The starting design was a 122-residue nanobody directed at a ParB N-terminal domain-containing protein from Actinomycetes.

Target sequence: MSQREFFQFLAYRWDVTKAQQIAATLPVHRFDPQPWFGWLNAVALNEEHISTVDLDRPIIAVRLREAEGNAMIIDGWHRIARAQREGVTALPIVVLSEDQEYQVRIFGGDKPGKHGS

Starting nanobody: QVQLVESGGGLVQAGGSLRLSCAASGRTSSGFIVGWFRQAPGKERDIVAAILLAGGSTYYADSVKGRFTISRDNAKNTVYLQMNSLKPEDTAVYYCNAMDISYDPSNSYTSWGQGTQVTVSS

Modelled complex:
């Protein structure tokens, strides 16, 4: 039985389980995780999880319409942390469109939340 | 592509204040989230504070909470870091950078700027 996963950063929260379902239908790209290493301390990580993650499982990023389509990583921060430790320079990634992002957004921006505004 | 340029560093006594600026140039989009980072001698570059450009939500590292304030002026495309109650352990080169994904091999976010030096004497 899979557990529902969420990602929250600043004033946004996303349904990662739903994002993973959408991502399974999307093309996989590769990206250099190095620019993101400085951001690792801004997200909550489970130290024990870092060494056990599957680096072949694509990172999920979402494009935000209020950021002119710029993307945010909502799943795969432990894989980025492992990449930093192991010197990995390319990881697989899928990118959800602005419409797909809004569908998985729980709250943030112009989408009010049920569990806190 | 956006270029972010840091300024405002200097030498200050412990307990003093400095205000750093992160000015965007080039393209008008500065990304979704802008972060201030610092790199002290012998340490890795680490995040200090971040601000979400839509709605203005902020993040602070525990070591600076209550002393540093990140803010923005969208009319000037500038993000500020107000640093109060400075300590010698705040001595570092400070950098700003935006959170954005590039998976185009010809578009690189791998180079950081030169940063701005902050030196806090005891």
């Amino acid at each position: 039985m899979s557990q529902r996963e969420f990602f929250q950063f600043l004033a946004y929260r996303w349904d990662v389980t739903k994002a993973q379902q959408i991502a399974a239908t999307l093309p996989v790209h590769r990206f250099d995780p190095q620019p993101w290493f400085g951001w690792l301390n801004a997200v909550a990580l489970n130290e024990e999880h870092i060494s056990t993650v599957d680096l072949d499982r694509p990172i999920i990023a979402v494009r935000l319409r209020e950021a002119e389509g710029n993307a945010m990583i909502i799943d795969g921060w432990h894989r980025i942390a492992r990449a930093q430790r192991e010197g990995v320079t390319a990881l697989p990634i899928v990118v959800l469109s602005e419409d797909q992002e809004y569908q998985v957004r729980i709250f943030g921006g112009d989408k009010p939340g049920k569990h806190g505004s | 592509q956006v270029q972010l340029v840091e300024s405002g560093g200097g030498l200050v006594q412990a307990g003093g204040s400095l205000r750093l600026s992160c000015a965007a140039s080039g393209r008008t989009s500065s990304g979704f989230i802008v972060g201030w980072f610092r790199q002290a001698p012998g340490k890795e570059r680490d995040i200090v504070a971040a601000i979400l450009l839509a709605g203005g939500s902020t993040y602070y590292a525990d070591s600076v909470k209550g002393r540093f304030t990140i803010s923005r002026d969208n009319a000037k495309n500038t993000v500020y870091l107000q640093m109060n109650s400075l300590k010698p352990e705040d001595t570092a080169v400070y950098y700003c950078n935006a959170m954005d994904i590039s998976y185009d091999p010809s578009n690189s976010y791998t180079s950081w700027g030169q940063g701005t030096q902050v030196t806090v004497s005891s």

Numbering runs sequentially along each chain, not by an antibody scheme. All structures and effects on binding described here came from computation, not experiment.

The nanobody gathered around the target's helical Trp39, touching it with Ile33 of CDR1, Ala50 of CDR2, Met99 of CDR3, and framework residues Phe37 and Ile47. CDR2 also lay against the target's Leu10, Tyr12 and Glu66, while CDR3 reached its Trp36, Arg63 and Asn70 to Met72. The binder's Asp46 hydrogen-bonded to the target's Asn41.

The first design, Met99Ile with Ile101Glu and Thr110Ser, behaved as an improved binder in the prediction. Within CDR3, Ile99 kept methionine's contacts with the target's Trp36 and Trp39 but let go of Met72. Position 101 moved from the target's Trp36 and Ala71 to the polar Asn70, plausibly a suitable neighbor for glutamate, and Ser110 settled against the target's Pro35, which threonine had only grazed. Credit could not be divided, and all three mutations were carried forward in the incumbent, the best design so far.

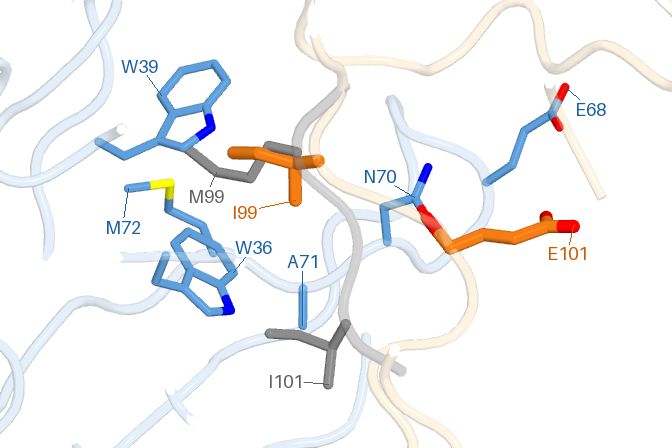
Ile101Glu and Met99Ile near the target's Trp36, Trp39 and Asn70, with the old binder laid onto the new pose, old side chains gray, new ones orange and target residues blue. Only one of the repeated predictions is pictured each time, with dashes for its possible hydrogen bonds; the description keeps to bonds found in a majority of the models.

Gly31Thr, Gly35Trp and Ala50Ile in the binder produced much looser predicted binding than the incumbent. No reliable pose emerged. Gly31 had made no steady contact, but Gly35 in CDR1 and Ala50 in CDR2 both lay beside the target's Trp39, so larger side chains may have filled the space its ring needed.

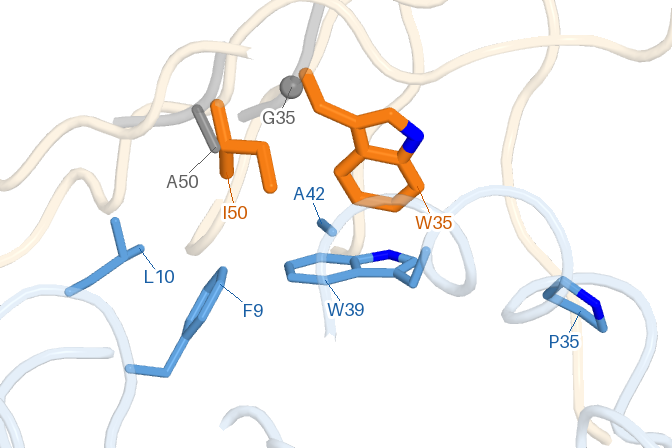
Ala50Ile and Gly35Trp with the target's Leu10, Trp39 and Ala42.

Against the target, the form with Ser29Asn, Tyr103Trp and Ser110Asp was predicted to perform far worse than the incumbent. Its placement was too uncertain to interpret. Ser29 in CDR1 had been free of the target and Tyr103 had only brushed its Asn70. Ser110 had rested on the target's Pro35, perhaps a poor setting for a charge.

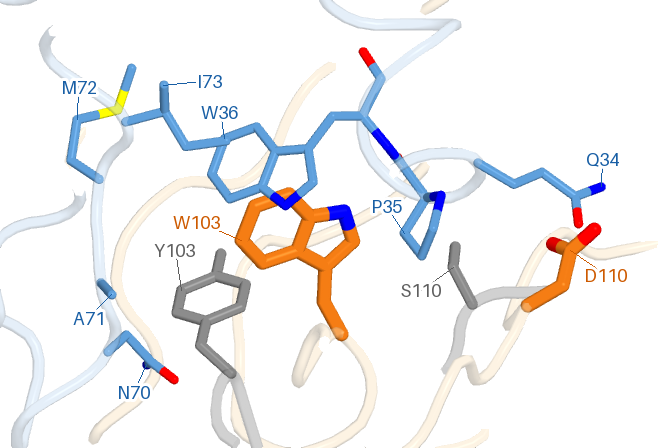
Tyr103Trp and Ser110Asp near the target's Pro35 and Asn70, with the variant laid onto the earlier design's pose.

For the Ser108Ala variant, predicted affinity improved greatly. This CDR3 serine had no lasting contact, whereas alanine lay against the target's Pro35. Removing the hydroxyl probably let the loop approach a nonpolar surface without burying a polar group. Elsewhere, the binder's Glu44 gained a hydrogen bond to the target's Asn41, Gly55 formed a backbone bond with its Glu66, and Ala54 reached its Glu68, although Leu52 left its Tyr12. This design became the incumbent.

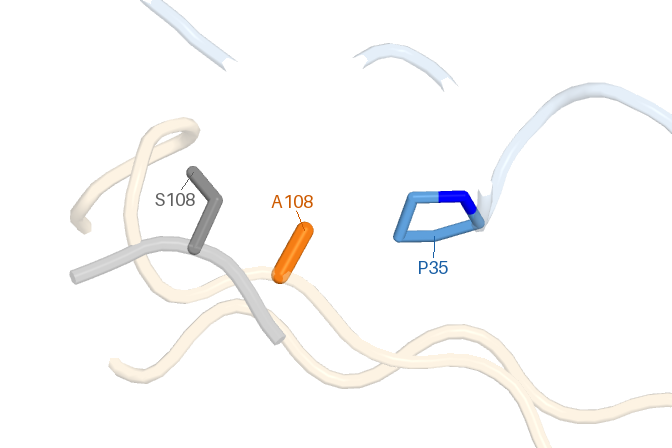
Ser108Ala beside the target's Pro35.

Honestly, the mutant combining Thr58Ile, Asn97Arg and Tyr109Leu looked like a long step backward in the model. It found no convincing pose. Thr58 in CDR2 and Tyr109 in CDR3 had been marginal contacts, but Asn97, at the base of CDR3, had both pressed against and hydrogen-bonded to the target's Trp39. A long, charged arginine in that spot was the likeliest culprit, though it was not tested alone.

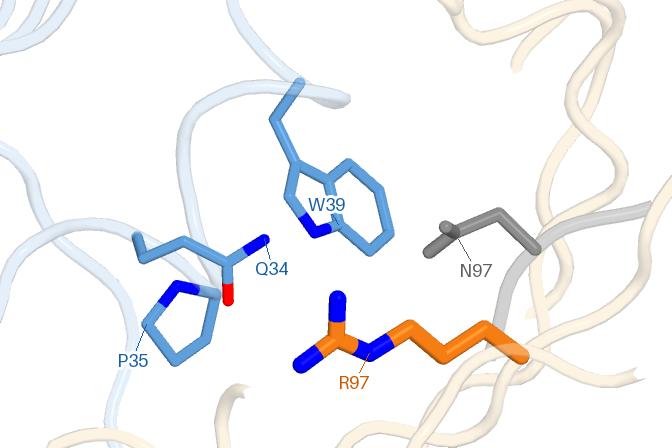
Asn97Arg with the target's Gln34, Pro35 and Trp39.

Variant Ile99Asn behaved as a severely compromised binder in the prediction. Isoleucine had touched both Trp36 and Trp39 of the target, while asparagine reached only Trp36. The binder also lost the Glu44 hydrogen bond and Ala54's contacts with the target's Ala67 and Glu68. A polar amide appeared to be a poor substitute for hydrocarbon against these aromatic rings.

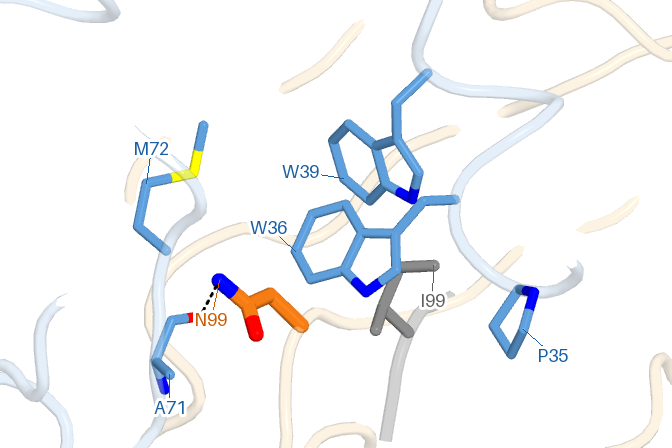
Ile99Asn with the target's Trp36 and Trp39.

Gly55Glu, Asn97Asp and Ile99Asn together produced far looser computed binding than the incumbent. The pose shifted. Asp97 lost the target's Trp39, and Asn99 left both tryptophans to hydrogen-bond with the target's Asn70 and Ala71. In CDR2, Glu55 bonded to the backbone of the target's Gly109, replacing glycine's link to Glu66. Since Ile99Asn had been damaging by itself, the other two mutations could not be judged.

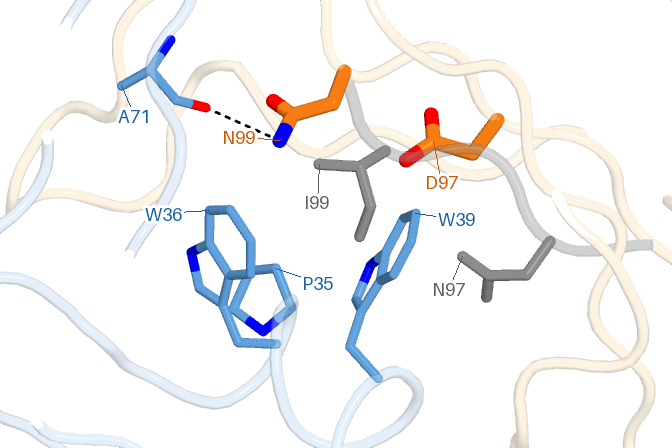
Ile99Asn and Asn97Asp with the target's Trp36, Trp39 and Ala71.

The form carrying Ser30Thr, Val34Ile, Tyr103Phe and Ser110Ala performed far worse than the incumbent in the model. Again the nanobody moved. In CDR1, Thr30 lost serine's hydrogen bond to the target's Glu68, and position 34 stayed peripheral. Ala110 could not keep serine's bond to the backbone of the target's Pro35. Position 103 gave up backbone bonds to the target's Arg63 and Asn70 and landed on its Phe31, Ile93 and Val95. That new hydrophobic contact apparently did not repay the lost polar ones.

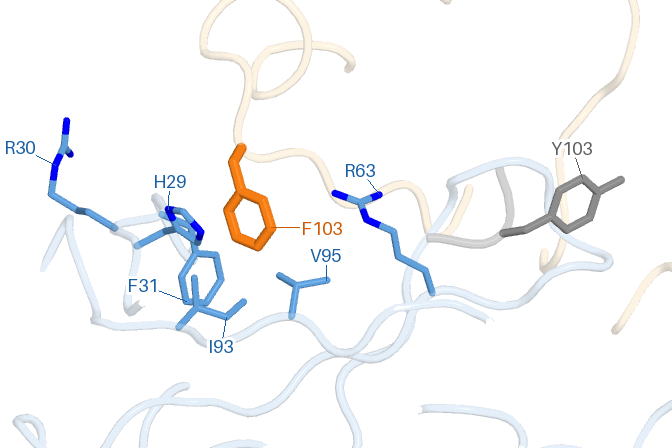
Tyr103Phe with the target's Phe31, Arg63, Ile93 and Val95, with the old binder laid onto the new pose.

For the variant with Ser30Asp, Gly31Tyr, Phe32Lys and Tyr59Phe, predicted affinity declined steeply. The model could not place it with confidence. Asp30 would have put a negative charge by the target's Glu68, and Lys32 a positive one where phenylalanine had covered the target's Trp36, Ala67 and Asn70 to Met72. Either might have hurt, as might the added bulk at 31 near the target's Asn70, or the change at 59 beside its Phe9 and Leu10.

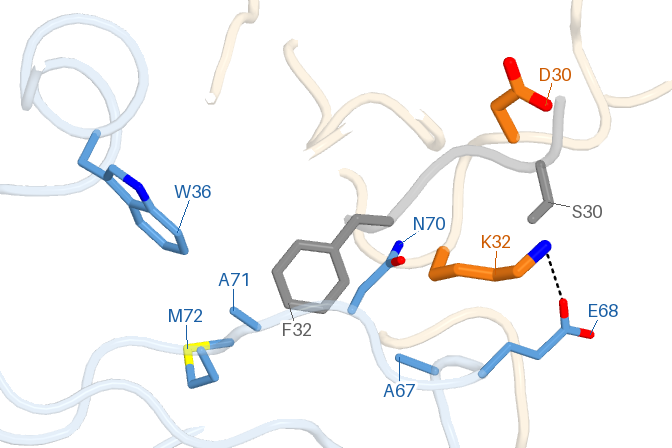
Phe32Lys and Ser30Asp with the target's Trp36, Glu68 and Met72.

The Ser102His mutant looked like a step backward in the calculation. Both serine and histidine merely skimmed the target's Asn70, so local contacts did not explain the result. The visible changes were in CDR2, where Leu52 traded the target's Leu10 for Tyr12, and Ala54 and Gly55 lost their links to the target's Glu68 and Glu66.

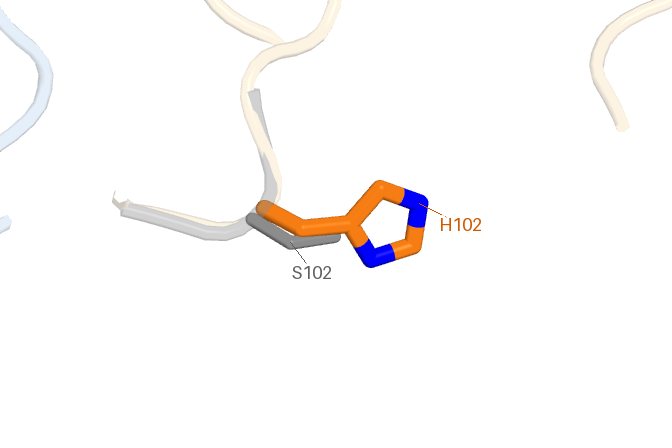
Ser102His, with no target residue close enough to be drawn.

The variant with Gly55Ser, Glu101Asn, Tyr103Gly and Asn107Lys behaved as a compromised binder in the prediction. Ser55 lacked glycine's backbone bond to the target's Glu66. Asn101 preserved glutamate's contacts with the target's Asn70 and Ala71, and position 107 stayed clear of the interface. Gly103 bonded to the backbone of the target's Gly69 but surrendered tyrosine's contacts with Arg63, Glu68 and Asn70. The binder's Ile47 also came off the target's Trp39, so the loss may have had several sources.

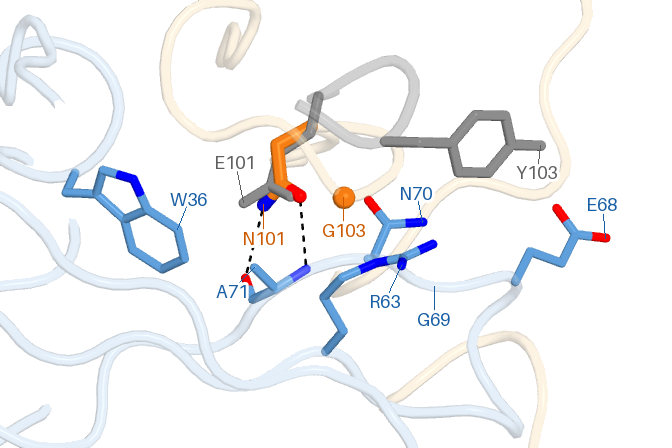
Tyr103Gly and Glu101Asn with the target's Arg63, Gly69, Asn70 and Ala71.

Ser30Thr, Ala50Ser, Ile99Phe and Ser110Asn, compared with the incumbent, produced much looser modelled binding. No dependable pose was found. The mutations replaced the serines bonded to the target's Glu68 and Pro35, added a hydroxyl beside its Trp39, and put a bulky ring against its two tryptophans. Any of these could have disturbed the fit.

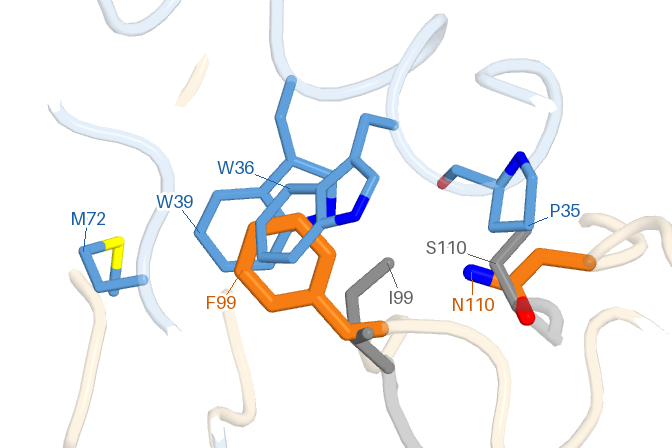
Ile99Phe and Ser110Asn near the target's Pro35, Trp36 and Trp39, with the variant laid onto the earlier design's pose.

Against the target, the Ala54Lys form was predicted to perform on a par with the incumbent. Lysine kept this CDR2 position on the target's Ala67 and Glu68 and added a salt bridge to Glu68. However, the binder's Ser30 lost its hydrogen bond to that same glutamate, so one polar interaction may simply have replaced another. The incumbent stayed.

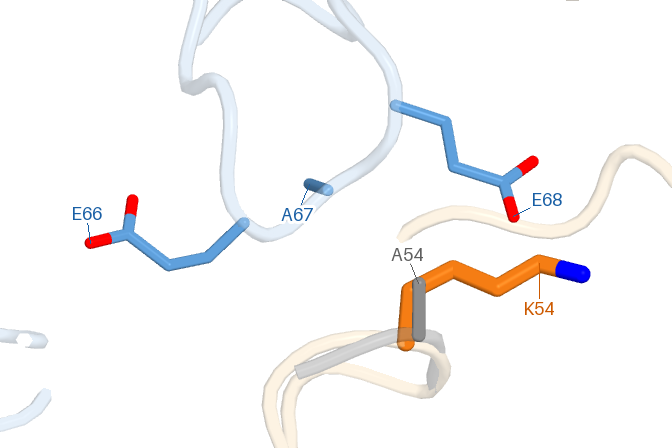
Ala54Lys with the target's Glu66, Ala67 and Glu68.

For the Phe32Leu variant, computed affinity held steady. Phenylalanine had spread across the target's Trp36, Ala67 and Asn70 to Met72, yet leucine hardly reached Asn70. A new backbone bond from the binder's Gly31 to the target's Asn70 may have compensated, but the contacts did not fully account for the tolerance. The bond from Glu44 to the target's Asn41 vanished too, suggesting it was dispensable. Phe32 was retained.

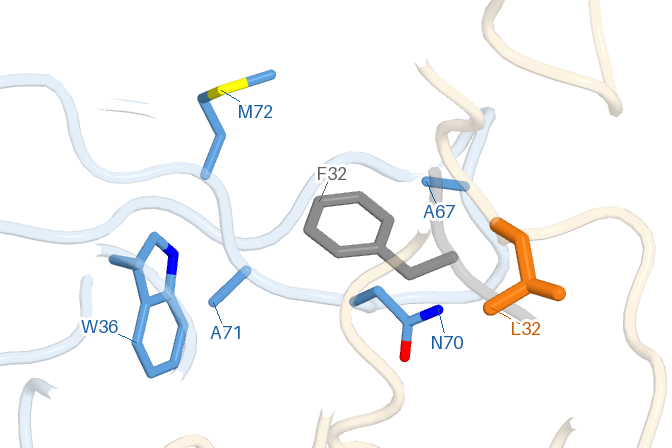
Phe32Leu with the target's Trp36, Asn70, Ala71 and Met72.

Honestly, the Ile99Thr mutant looked like a major step backward in the prediction. Threonine still touched the target's Trp36, but exchanged isoleucine's nonpolar contact with Trp39 for a hydrogen bond, and CDR2 lost contacts with the target's Leu10 and Ala67. Threonine branches as isoleucine does, so this result, alongside asparagine's, suggested that the site needed enough hydrophobic surface to cover both rings.

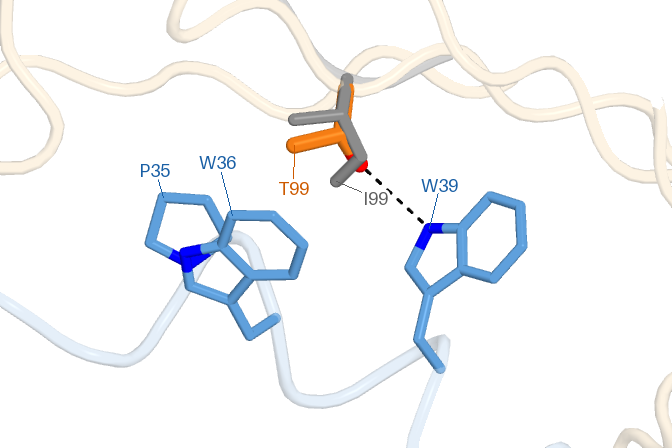
Ile99Thr with the target's Pro35, Trp36 and Trp39.

The variant with Ala54Lys, Pro105Ile, Ala108Trp and Tyr109Thr behaved as an improved binder in the model. Where Ala108 had touched only the target's Pro35, tryptophan also reached Phe31, Trp36, Ala71, Ile73 and Ile93, a hydrophobic patch well suited to a broad ring. Position 105 moved from the target's Ala71 to Ile93 and Val95 on the same patch, while 109 remained marginal. Lys54 again paired with the target's Glu68, and the binder's Glu101 gained a salt bridge to its Arg63. Since Ala54Lys alone had been neutral, the CDR3 packing was the more likely source of the gain, though no mutation there was isolated. All four entered the incumbent.

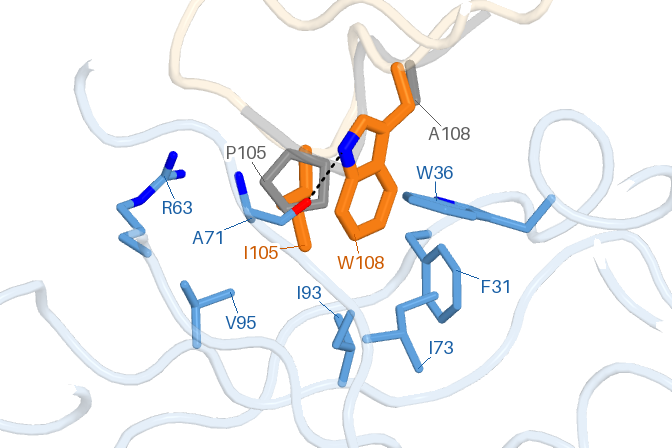
Ala108Trp and Pro105Ile with the target's Phe31, Trp36, Ile73, Ile93 and Val95.

Ile51Tyr, Gly55Leu, Glu101Asp and Tyr103Leu produced far looser predicted binding than the new incumbent. The shorter Asp101 lost the salt bridge to the target's Arg63 and lay against its Trp36, perhaps an awkward place for a carboxylate. Leu103 stayed on the target's Gly69 and added a backbone bond to Arg63. In CDR2, Tyr51 made no stable contact, while Leu55 met the target's Tyr12, Glu66 and Ala67. The binder's Phe32 and Ile105 both shed hydrophobic contacts, leaving no single clear cause.

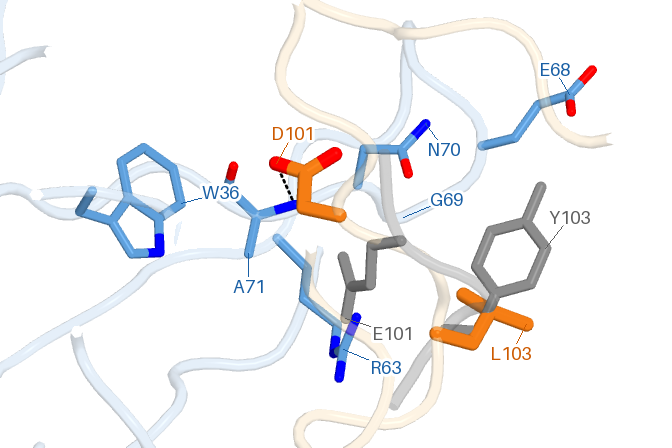
Glu101Asp and Tyr103Leu with the target's Trp36, Arg63, Gly69 and Asn70.

The form with Ser30Ala, Gly31Ala, Gly35Leu and Tyr59Ala was computed to perform far worse than the incumbent. Ala30 swapped the bond to the target's Glu68 for a backbone bond to Asn70, and position 31 changed little. Ala59 kept the target's Leu10 but lost Phe9. Leu35 pressed on the target's Trp39 while the binder's Phe32 came away from Trp36 and Met72, consistent with crowding, although the missing tyrosine ring could equally have mattered.

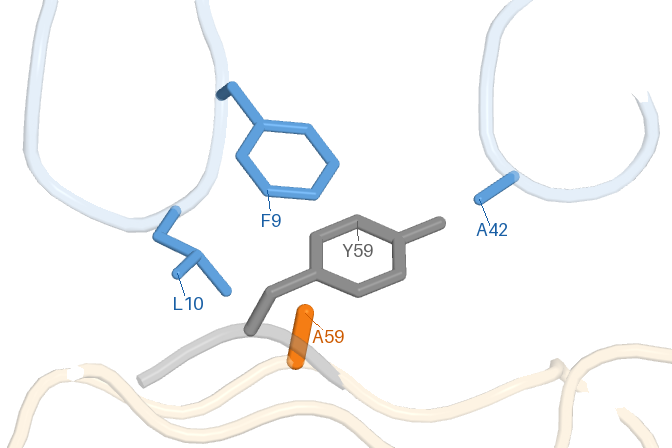
Tyr59Ala with the target's Phe9, Leu10 and Ala42.

For the Tyr103Asp variant, predicted affinity held steady. Tyrosine by then rested only on the target's Gly69. Aspartate made no regular contact, and the binder's Ile105 slipped off the target's Ile93. The side chain at 103 seemed to contribute little in this pose, and the incumbent was kept.

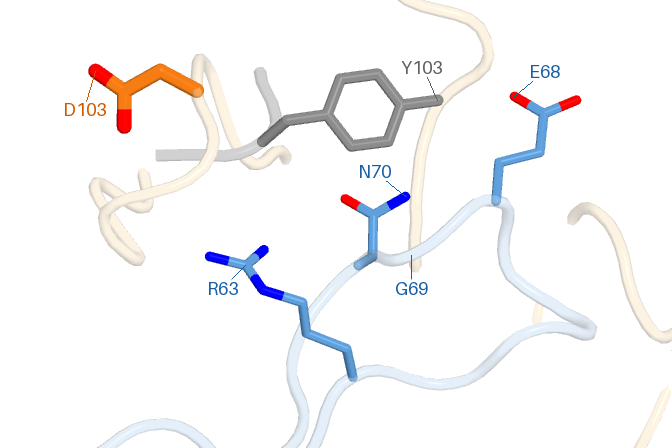
Tyr103Asp with the target's Arg63, Glu68, Gly69 and Asn70.

The best design overall therefore carried Ala54Lys, Met99Ile, Ile101Glu, Pro105Ile, Ser108Trp, Tyr109Thr and Thr110Ser. It had a confidently modelled interface and was predicted to bind far better than the start.

Final nanobody: QVQLVESGGGLVQAGGSLRLSCAASGRTSSGFIVGWFRQAPGKERDIVAAILLKGGSTYYADSVKGRFTISRDNAKNTVYLQMNSLKPEDTAVYYCNAIDESYDISNWTSSWGQGTQVTVSS

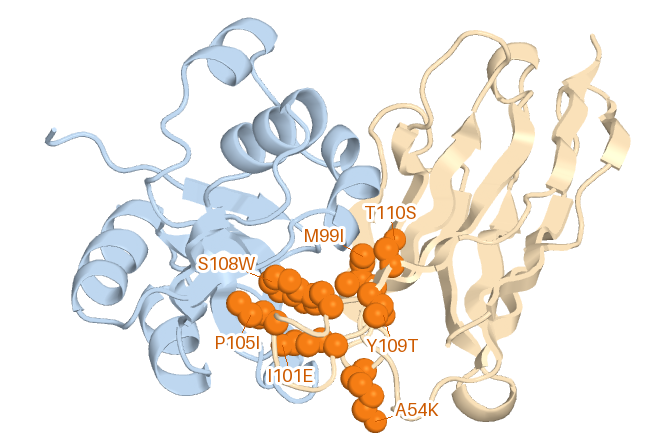
The whole final complex, with the target pale blue, the binder pale orange and the side chains that differ from the start as orange spheres.

The predictions favored, above all, nonpolar coverage of the target's Trp36, Trp39 and Pro35. Binder position 99 needed an aliphatic side chain such as isoleucine, with asparagine and threonine each costly. Position 108 preferred alanine to serine, and the best design used tryptophan there, with isoleucine at 105, to extend onto the target's Phe31, Ile73, Ile93 and Val95.

Less certainly, because the evidence came from combined mutations, the predictions favored keeping Gly35 and Ala50 small and Asn97 in place around the target's Trp39, and Tyr59 over its Phe9 and Leu10. They also supported polar partners at the rim: binder Glu101 for the target's Arg63, Ser30 for its Glu68 and Ser110 for its Pro35 backbone. Leucine at 32, lysine at 54 and aspartate at 103 were each tolerated without predicted gain. The changes to avoid were polar residues at 99, histidine at 102 and, probably, extra bulk or charge beside the target's Trp39.